# Fitting a nanobody to a phage antirepressor KilAC domain

How can a binder cover a greasy helical surface while satisfying the charged and polar groups around it? That is the problem posed by this site on a phage antirepressor KilAC domain-containing protein from Pseudomonadota. All structures and outcomes here come from computational prediction, and none has been confirmed by experiment.

Target sequence: MLPKAEAFEKIAGGDESYCITNAAKDLQLKPKDLFSWLSTNKWIYRRPGAPGWTAYQDKIQRGFLVHKFTAIERQDGSEKIVDQVRLTAKGVAKIAHQLVQYH

Starting nanobody: QVQLVESGGGLVQAGGSLKVSCAASGRTSIIKTMAWFRQAPGKEREFVSGINRDGTTQYADSVKGRFTISRDNTKNTVSLQMDSLKPEDTAVYYCAAGVVALRRFGSEEYYAYWGQGTQVTVSS

This is the structural model for those sequences.
Amino acid sequence: MLPKAEAFEKIAGGDESYCITNAAKDLQLKPKDLFSWLSTNKWIYRRPGAPGWTAYQDKIQRGFLVHKFTAIERQDGSEKIVDQVRLTAKGVAKIAHQLVQYH
Amino acid sequence: QVQLVESGGGLVQAGGSLKVSCAASGRTSIIKTMAWFRQAPGKEREFVSGINRDGTTQYADSVKGRFTISRDNTKNTVSLQMDSLKPEDTAVYYCAAGVVALRRFGSEEYYAYWGQGTQVTVSS
């Protein structure tokens, strides 16, 4: 059985979102530094054994982070859901403001 | 990192015109979106107009057809031409800047950098 990906994007929270790597570019940071900052500051964490990062619930509730779910259709017609944590415009603005305070 | 300074406010008669401007300085390459908000006495601050670096704009319904936002990326300025002014346009006008391009401009929380405001007063 060979997978055939047909991506279907679904963004929880309803607002436009950005992957953390692209948000880092917009903030003019290295991606690894933004991931580290987010982890250290309790925006994201990694559950043991999980394939990716998870947003802290309070950051979702405040509208800083969302989970984007992408459905990939395999050749047998079955569906795989890929989950990715992303920053909102509000989240990026908050990070930019906080970085200014520390410099 | 980024400072915004508004200018061009003043007193104008109803029906008149005024142009306010905002100059960005510092790390201006980070700016993808600029916007105007305003706050009248006793009211919450409200969105007026916004513009992305690519020229895409949005206007609040209350100002459509009367106000025109424009952006000069080489001088890092944004301007708001305000025509057919009404007393209800009286407010402090604030410039704001964001680090991502926006499709919906109207939330203050999208903007990392803010100016101190310029007063616009429209007499009846």
């Amino acid at each position: 059985m060979l997978p055939k990906a047909e991506a279907f994007e679904k963004i929880a929270g309803g607002d436009e979102s950005y992957c953390i790597t692209n948000a880092a570019k917009d903030l003019q940071l290295k991606p690894k530094d933004l991931f580290s900052w987010l982890s250290t500051n309790k925006w994201i964490y990694r559950r043991p054994g999980a394939p990716g990062w998870t947003a802290y619930q309070d950051k979702i509730q405040r509208g800083f982070l969302v989970h984007k779910f992408t459905a990939i259709e395999r050749q047998d017609g079955s569906e795989k859901i890929v989950d990715q944590v992303r920053l909102t415009a509000k989240g990026v603005a908050k990070i930019a403001h906080q970085l200014v305070q520390y410099h | 990192q980024v400072q915004l300074v508004e200018s061009g406010g003043g007193l104008v008669q109803a029906g008149g015109s005024l142009k306010v401007s905002c100059a960005a300085s510092g790390r201006t390459s980070i700016i993808k979106t600029m916007a105007w908000f305003r706050q009248a006495p006793g009211k919450e601050r409200e969105f007026v107009s916004g513009i992305n670096r690519d020229g895409t704009t949005q206007y609040a319904d209350s100002v459509k057809g009367r106000f025109t936002i424009s952006r000069d990326n080489t001088k890092n300025t944004v301007s708001l031409q305000m025509d057919s002014l009404k007393p209800e346009d009286t407010a402090v006008y604030y410039c704001a800047a964001g680090v991502v391009a926006l499709r919906r401009f109207g939330s203050e929380e999208y903007y990392a950098y803010w100016g101190q405001g310029t007063q616009v007063t429209v007499s009846s």

Numbering runs sequentially along each chain, without an antibody numbering scheme. The target's helices present nonpolar L27, A89, V92, A93 and A96 alongside D26, K90 and H97, while its loops supply E16, Y18 and Q28. The nanobody engages them mainly through its third binding loop, CDR3, with help from CDR1.

Every swap is in the binder. Each design is built from and compared with the current lead, initially the starting nanobody.

## Design 1

Swapping V to P at position 100, R to Y at 103 and A to V at 112 is predicted to be severely damaging. In the lead's CDR3, V100 packs against target Y18, D26, A89 and V92, R103 forms a salt bridge with target E16, and A112 rests on target A93. The variant has no reliable binding pose. Proline's rigidity or the lost charge could be responsible, but the swaps cannot be judged separately.

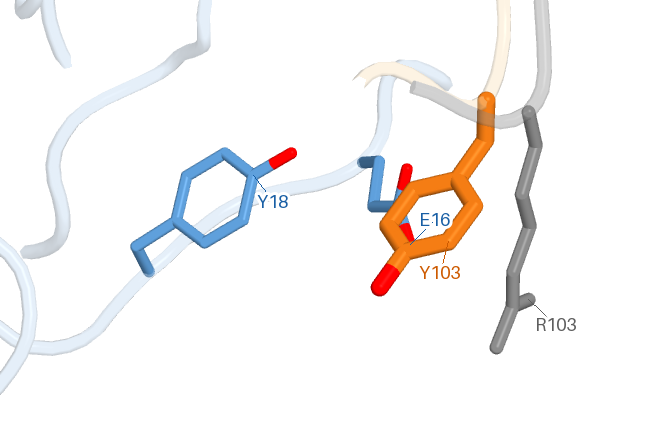
R to Y at 103, overlaid on the lead's pose near target E16 and Y18, with the old side chain gray, the new one orange and target residues blue. Each close-up shows one of several predicted models, with close polar atoms joined by dashes; some don't hold up in repeat predictions, and the text doesn't count them.

## Design 2

With R to N at position 103 and A to P at 112, predicted affinity falls. No dependable placement emerges. Asparagine cannot reproduce the salt bridge to target E16, and proline constrains the backbone beside target A93, so either may contribute.

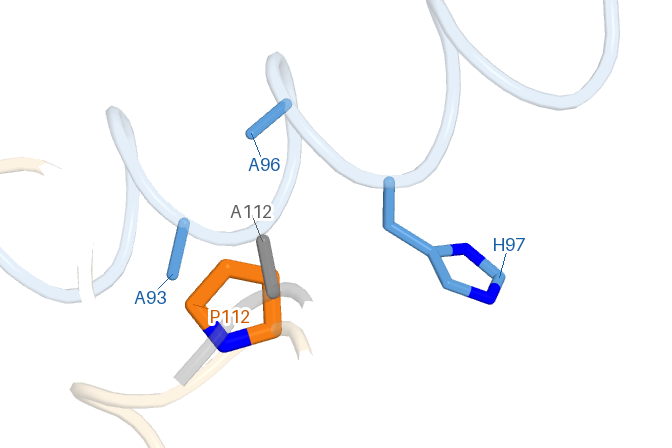
A to P at 112, with target A93, A96 and H97.

## Design 3

V to I at position 99 is expected to hurt. This CDR3 valine packs against target V92 and A96, whereas the isoleucine variant cannot be docked with confidence. Both residues are hydrophobic and branched, which suggests there is little room for an extra carbon.

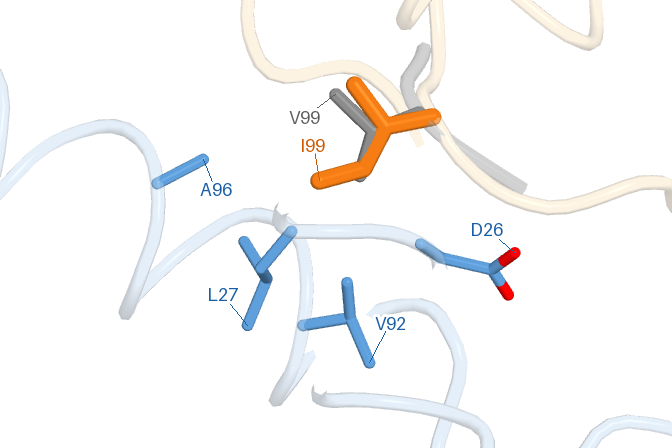
V to I at 99, with target D26, L27, V92 and A96.

## Design 4

Together, R to K at position 103, E to D at 109 and A to V at 112 are computed to be favorable, and this design becomes the current lead. Binder V112 extends its packing from target A93 to A96 and H97 and gains a backbone hydrogen bond to H97. The shorter D109 preserves the salt bridge to target K90. Meanwhile, K103 only grazes target D15 and E16, and binder V99 loses its packing on target V92.

Better coverage of the helix is a plausible explanation, though no swap is isolated. The same V112 appears in design 1, so it cannot guarantee a gain.

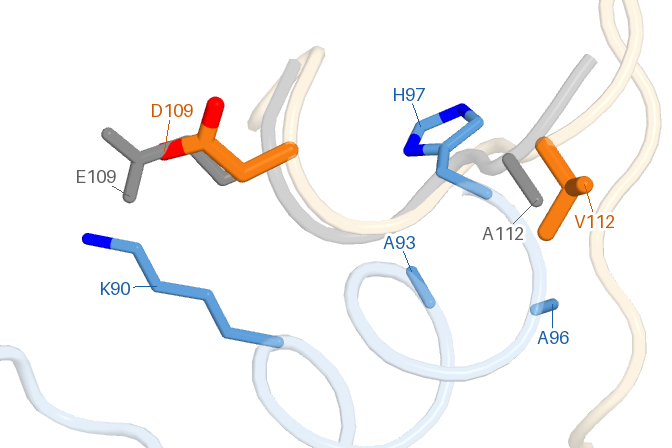
A to V at 112 and E to D at 109, with target K90, A93, A96 and H97.

## Design 5

Predicted affinity falls sharply with V to R at position 99 and Y to H at 111. In the lead, V99 sits at the fringe of target D26, L27 and V92, and Y111 makes a backbone hydrogen bond to target H97. The variant's pose is unresolved. A long, charged arginine may fit poorly where even isoleucine is unfavorable, although the histidine could also matter.

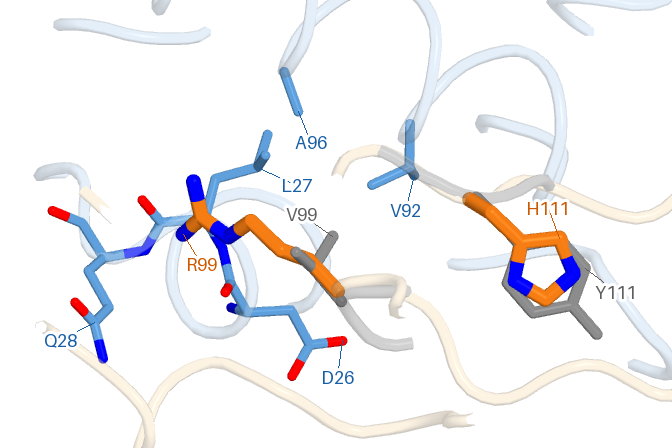
V to R at 99 and Y to H at 111, overlaid on the lead's pose near target D26, L27, Q28, V92 and A96.

## Design 6

A to L at position 101 is predicted to be advantageous, and leucine is carried into the new lead. This CDR3 residue makes a backbone hydrogen bond to target Y18 both before and after the swap. With no new contact, the interface does not explain the gain; leucine might instead support the loop's shape.

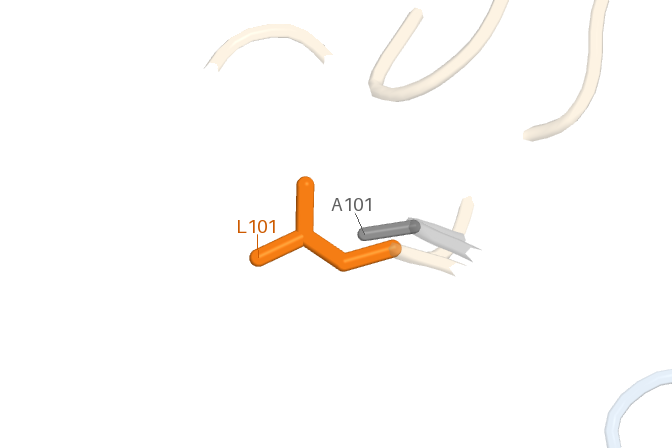
A to L at 101, with no target residue near enough to be drawn.

## Design 7

Y to L at position 111 and V to L at 112 are expected to hurt badly. The lead's Y111 only brushes target A93 and H97, while V112 packs on A93 and A96. The variant finds no convincing pose. Both replacements are hydrophobic, so shape may matter more here than greasiness alone.

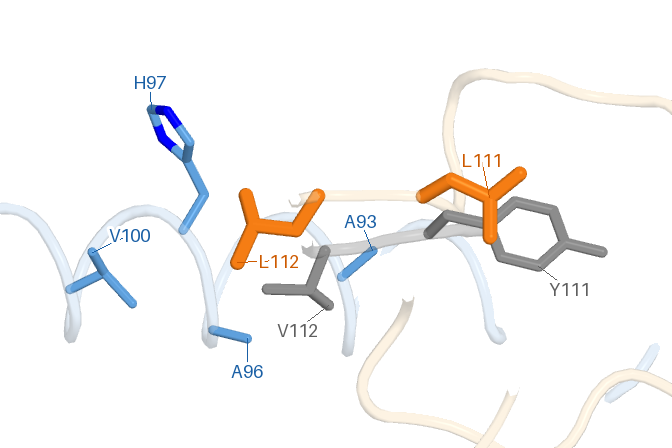
Y to L at 111 and V to L at 112, with target A93, A96, H97 and V100.

## Design 8

On its own, V to I at position 112 is computed to be strongly unfavorable. Valine's packing on target A93 and A96 gives way to an uncertain pose. One added carbon is enough, suggesting a tight size limit against this helix that may also apply to the leucine in design 7.

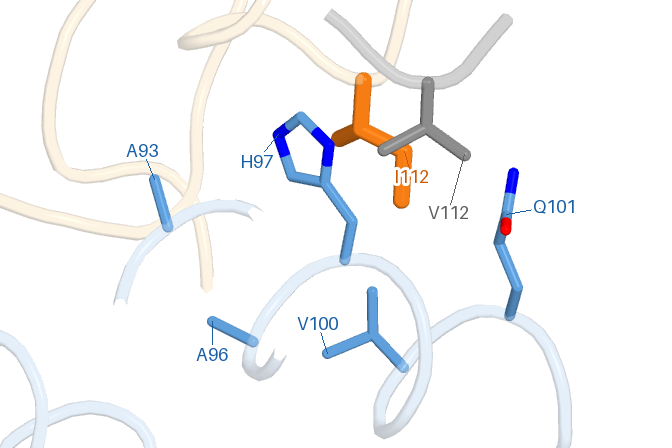
V to I at 112, with target A93, A96, H97, V100 and Q101.

## Design 9

Combining K to L at position 32, D to E at 54 and K to G at 103 makes predicted affinity fall steeply. Binder K32, in CDR1, forms a salt bridge with target D26. D54, in CDR2, has no consistent target contact, and K103 just reaches target E16. No trustworthy pose remains. Losing the partner of D26 is a likely cost, but glycine could also loosen CDR3.

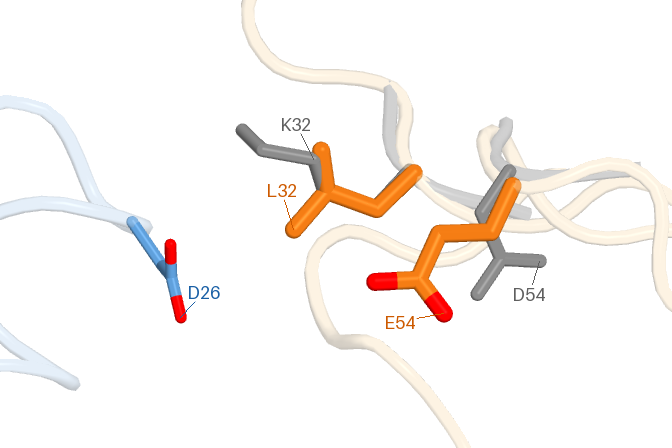
K to L at 32 and D to E at 54, overlaid on the lead's pose near target D26.

## Design 10

V to T at position 100 is predicted to be damaging. Threonine still packs on target Y18, D26 and V92 but loses A89, while binder R104 gains a backbone hydrogen bond to target E16. Threonine resembles valine with a hydroxyl in place of a methyl, so the loss suggests that this partly buried spot prefers a nonpolar group.

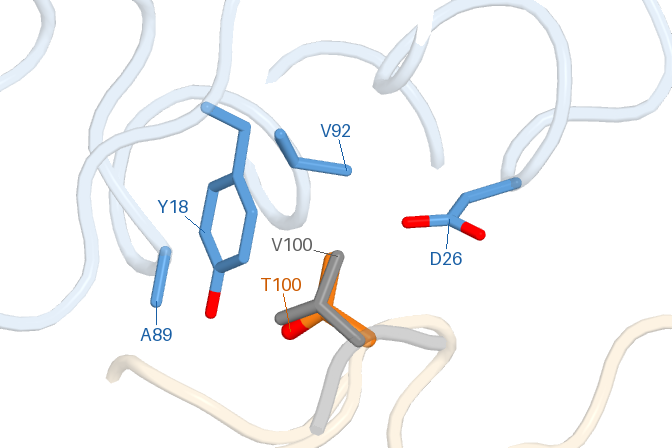
V to T at 100, with target Y18, D26, A89 and V92.

## Design 11

L to S at position 102 with Y to T at 111 is expected to hurt greatly. In the lead, L102 lightly touches target E16, Y18 and A89, and Y111 skims A93 and H97. The variant cannot be placed reliably. Such faint contacts hardly explain the loss, so these bulky residues may help organize CDR3 itself.

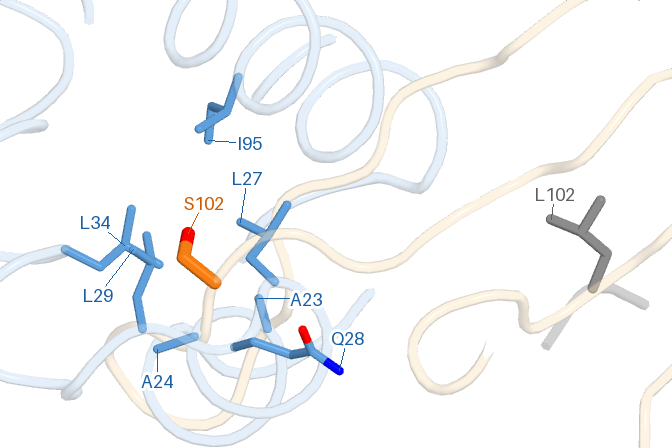
L to S at 102, overlaid on the lead's pose, with target A23, A24, L27, Q28, L29, L34 and I95.

## Design 12

The pair L to V at position 101 and V to Y at 112 is computed to be highly unfavorable. The lead's backbone bond from L101 to target Y18 and its V112 packing on A93 and A96 give way to an ill-defined complex. Tyrosine probably exceeds the space at 112, though the swap at 101 may add to the penalty.

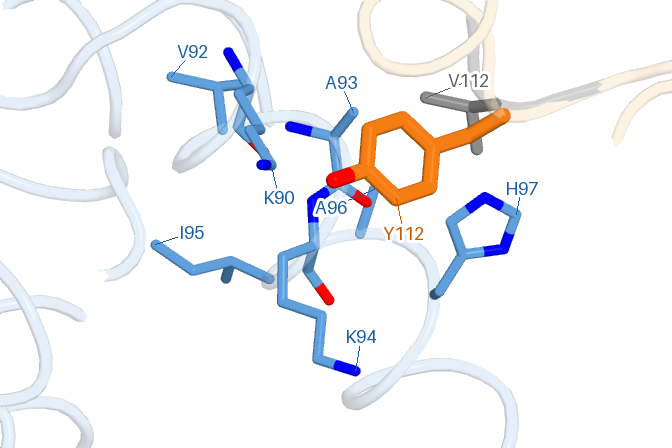
V to Y at 112, overlaid on the lead's pose near target K90, V92, A93, A96 and H97.

## Design 13

With V to I at position 100 and Y to K at 111, predicted affinity falls a long way. The binding mode becomes uncertain. Isoleucine may crowd the space valine fills among target Y18, D26, A89 and V92, while lysine replaces an aromatic ring with a flexible charge near target A93 and H97. Either could be the cause.

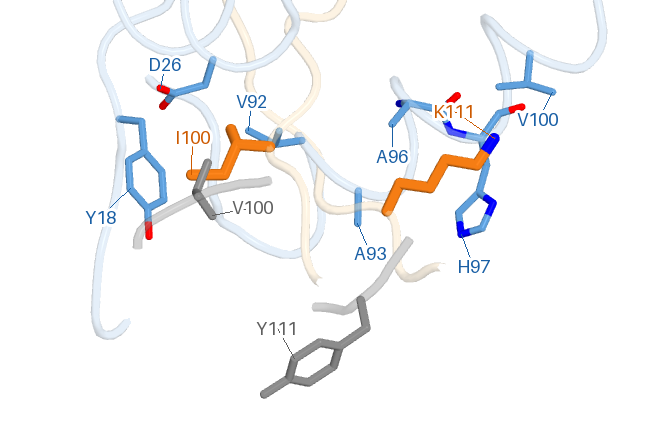
V to I at 100 and Y to K at 111, overlaid on the lead's pose near target Y18, D26, V92, A93, A96 and H97.

## Design 14

S to G at position 29 is expected to hurt. This CDR1 serine hydrogen-bonds to target Q28, whereas glycine makes only marginal contact. The missing bond, perhaps with added loop flexibility, is a reasonable explanation.

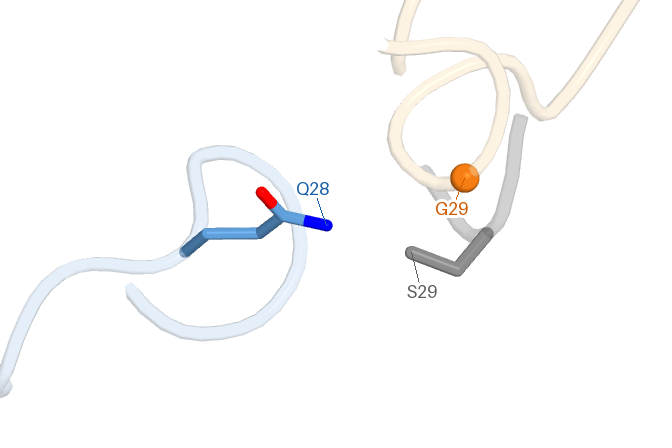
S to G at 29, with target Q28.

## Design 15

L to Y at position 102, R to Q at 104 and Y to R at 111 are predicted to be very damaging together. The lead's R104 forms a salt bridge with target D15, while L102 and Y111 touch the target only lightly. The variant lacks a credible pose. Glutamine gives up the charge pairing, but disturbance at either of the other positions could matter as much or more.

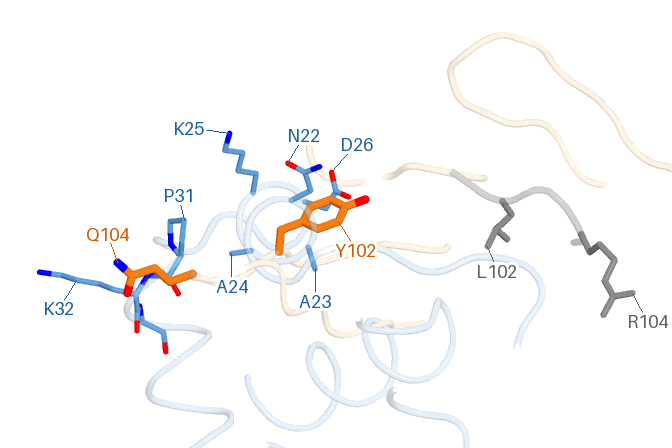
L to Y at 102 and R to Q at 104, overlaid on the lead's pose, with target residues including N22, K25, D26 and D33.

## Design 16

Swapping I to K at position 30, L to H at 102 and Y to E at 110 is computed to be strongly unfavorable. In the lead, I30 in CDR1 packs on target L27 and Q28, L102 borders E16, Y18 and A89, and Y110 in CDR3 packs on A89. The variant settles into no clear pose. Each swap adds polarity, which probably suits these partly greasy surfaces poorly.

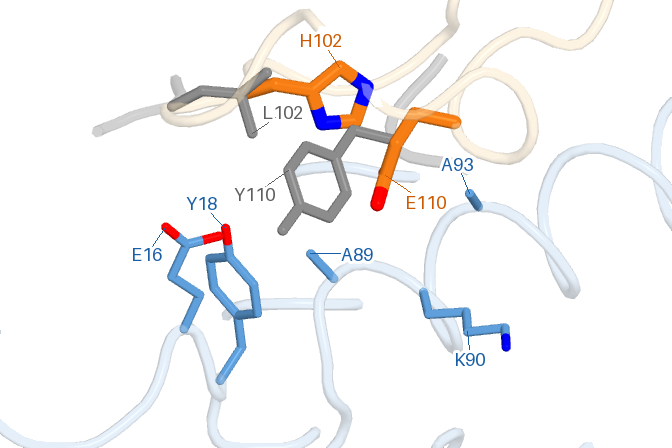
Y to E at 110 and L to H at 102, with target E16, Y18, A89, K90 and A93.

## Design 17

With R to T at position 104 and Y to V at 110, predicted affinity rises, and both swaps enter the lead. Binder T104 makes a backbone hydrogen bond to target E16 in place of arginine's salt bridge to D15. V110 keeps the packing on target A89. That salt bridge and the aromatic ring thus appear dispensable in this combination, but neither swap can claim the gain alone.

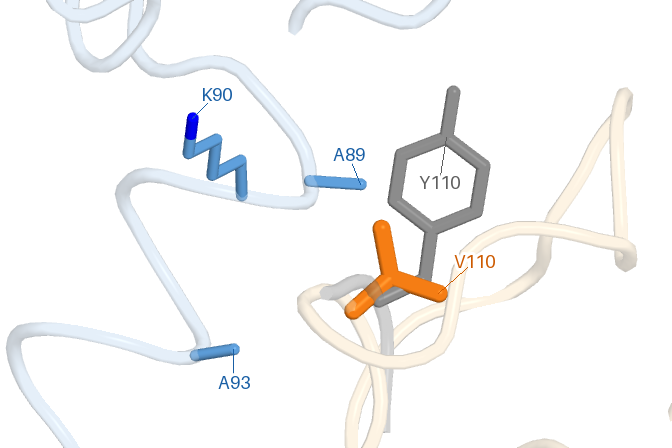
Y to V at 110, with target A89, K90 and A93.

## What this target wants

Design 17 is the best overall, with a confidently modelled interface and a large predicted improvement over the start. It carries the swaps from designs 4, 6 and 17.

Final nanobody: QVQLVESGGGLVQAGGSLKVSCAASGRTSIIKTMAWFRQAPGKEREFVSGINRDGTTQYADSVKGRFTISRDNTKNTVSLQMDSLKPEDTAVYYCAAGVVLLKTFGSEDVYVYWGQGTQVTVSS

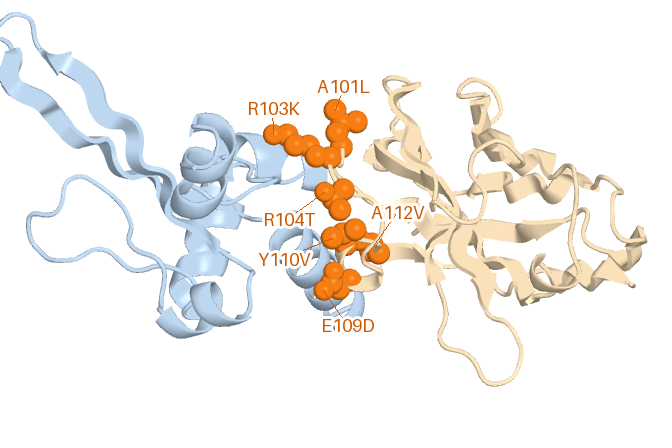
The final complex, with the target pale blue, the binder pale orange and side chains that differ from the start as orange spheres.

The predictions favor compact hydrophobic side chains against the target's helices. Binder V100 sits among target Y18, D26, A89 and V92, V112 covers A93 and A96, V110 meets A89, and I30 packs on L27 and Q28.

Around this core, they favor matched polar partners: binder K32 for target D26, D109 for target K90, and S29 and R27 for target Q28. Backbone hydrogen bonds join binder L101 to target Y18, K103 and T104 to E16, and Y111 to H97. Leucine is preferred over alanine at 101, for reasons the contacts leave open.

The clearest things to avoid are enlarging the valines at 99 or 112, adding polarity at 100 and removing the serine side chain at 29. Keeping L102 and Y111 also seems prudent, although their replacements appear only alongside other swaps. Overall, the predictions favor closely fitted nonpolar contacts with hydrogen bonds and complementary charges at the rim.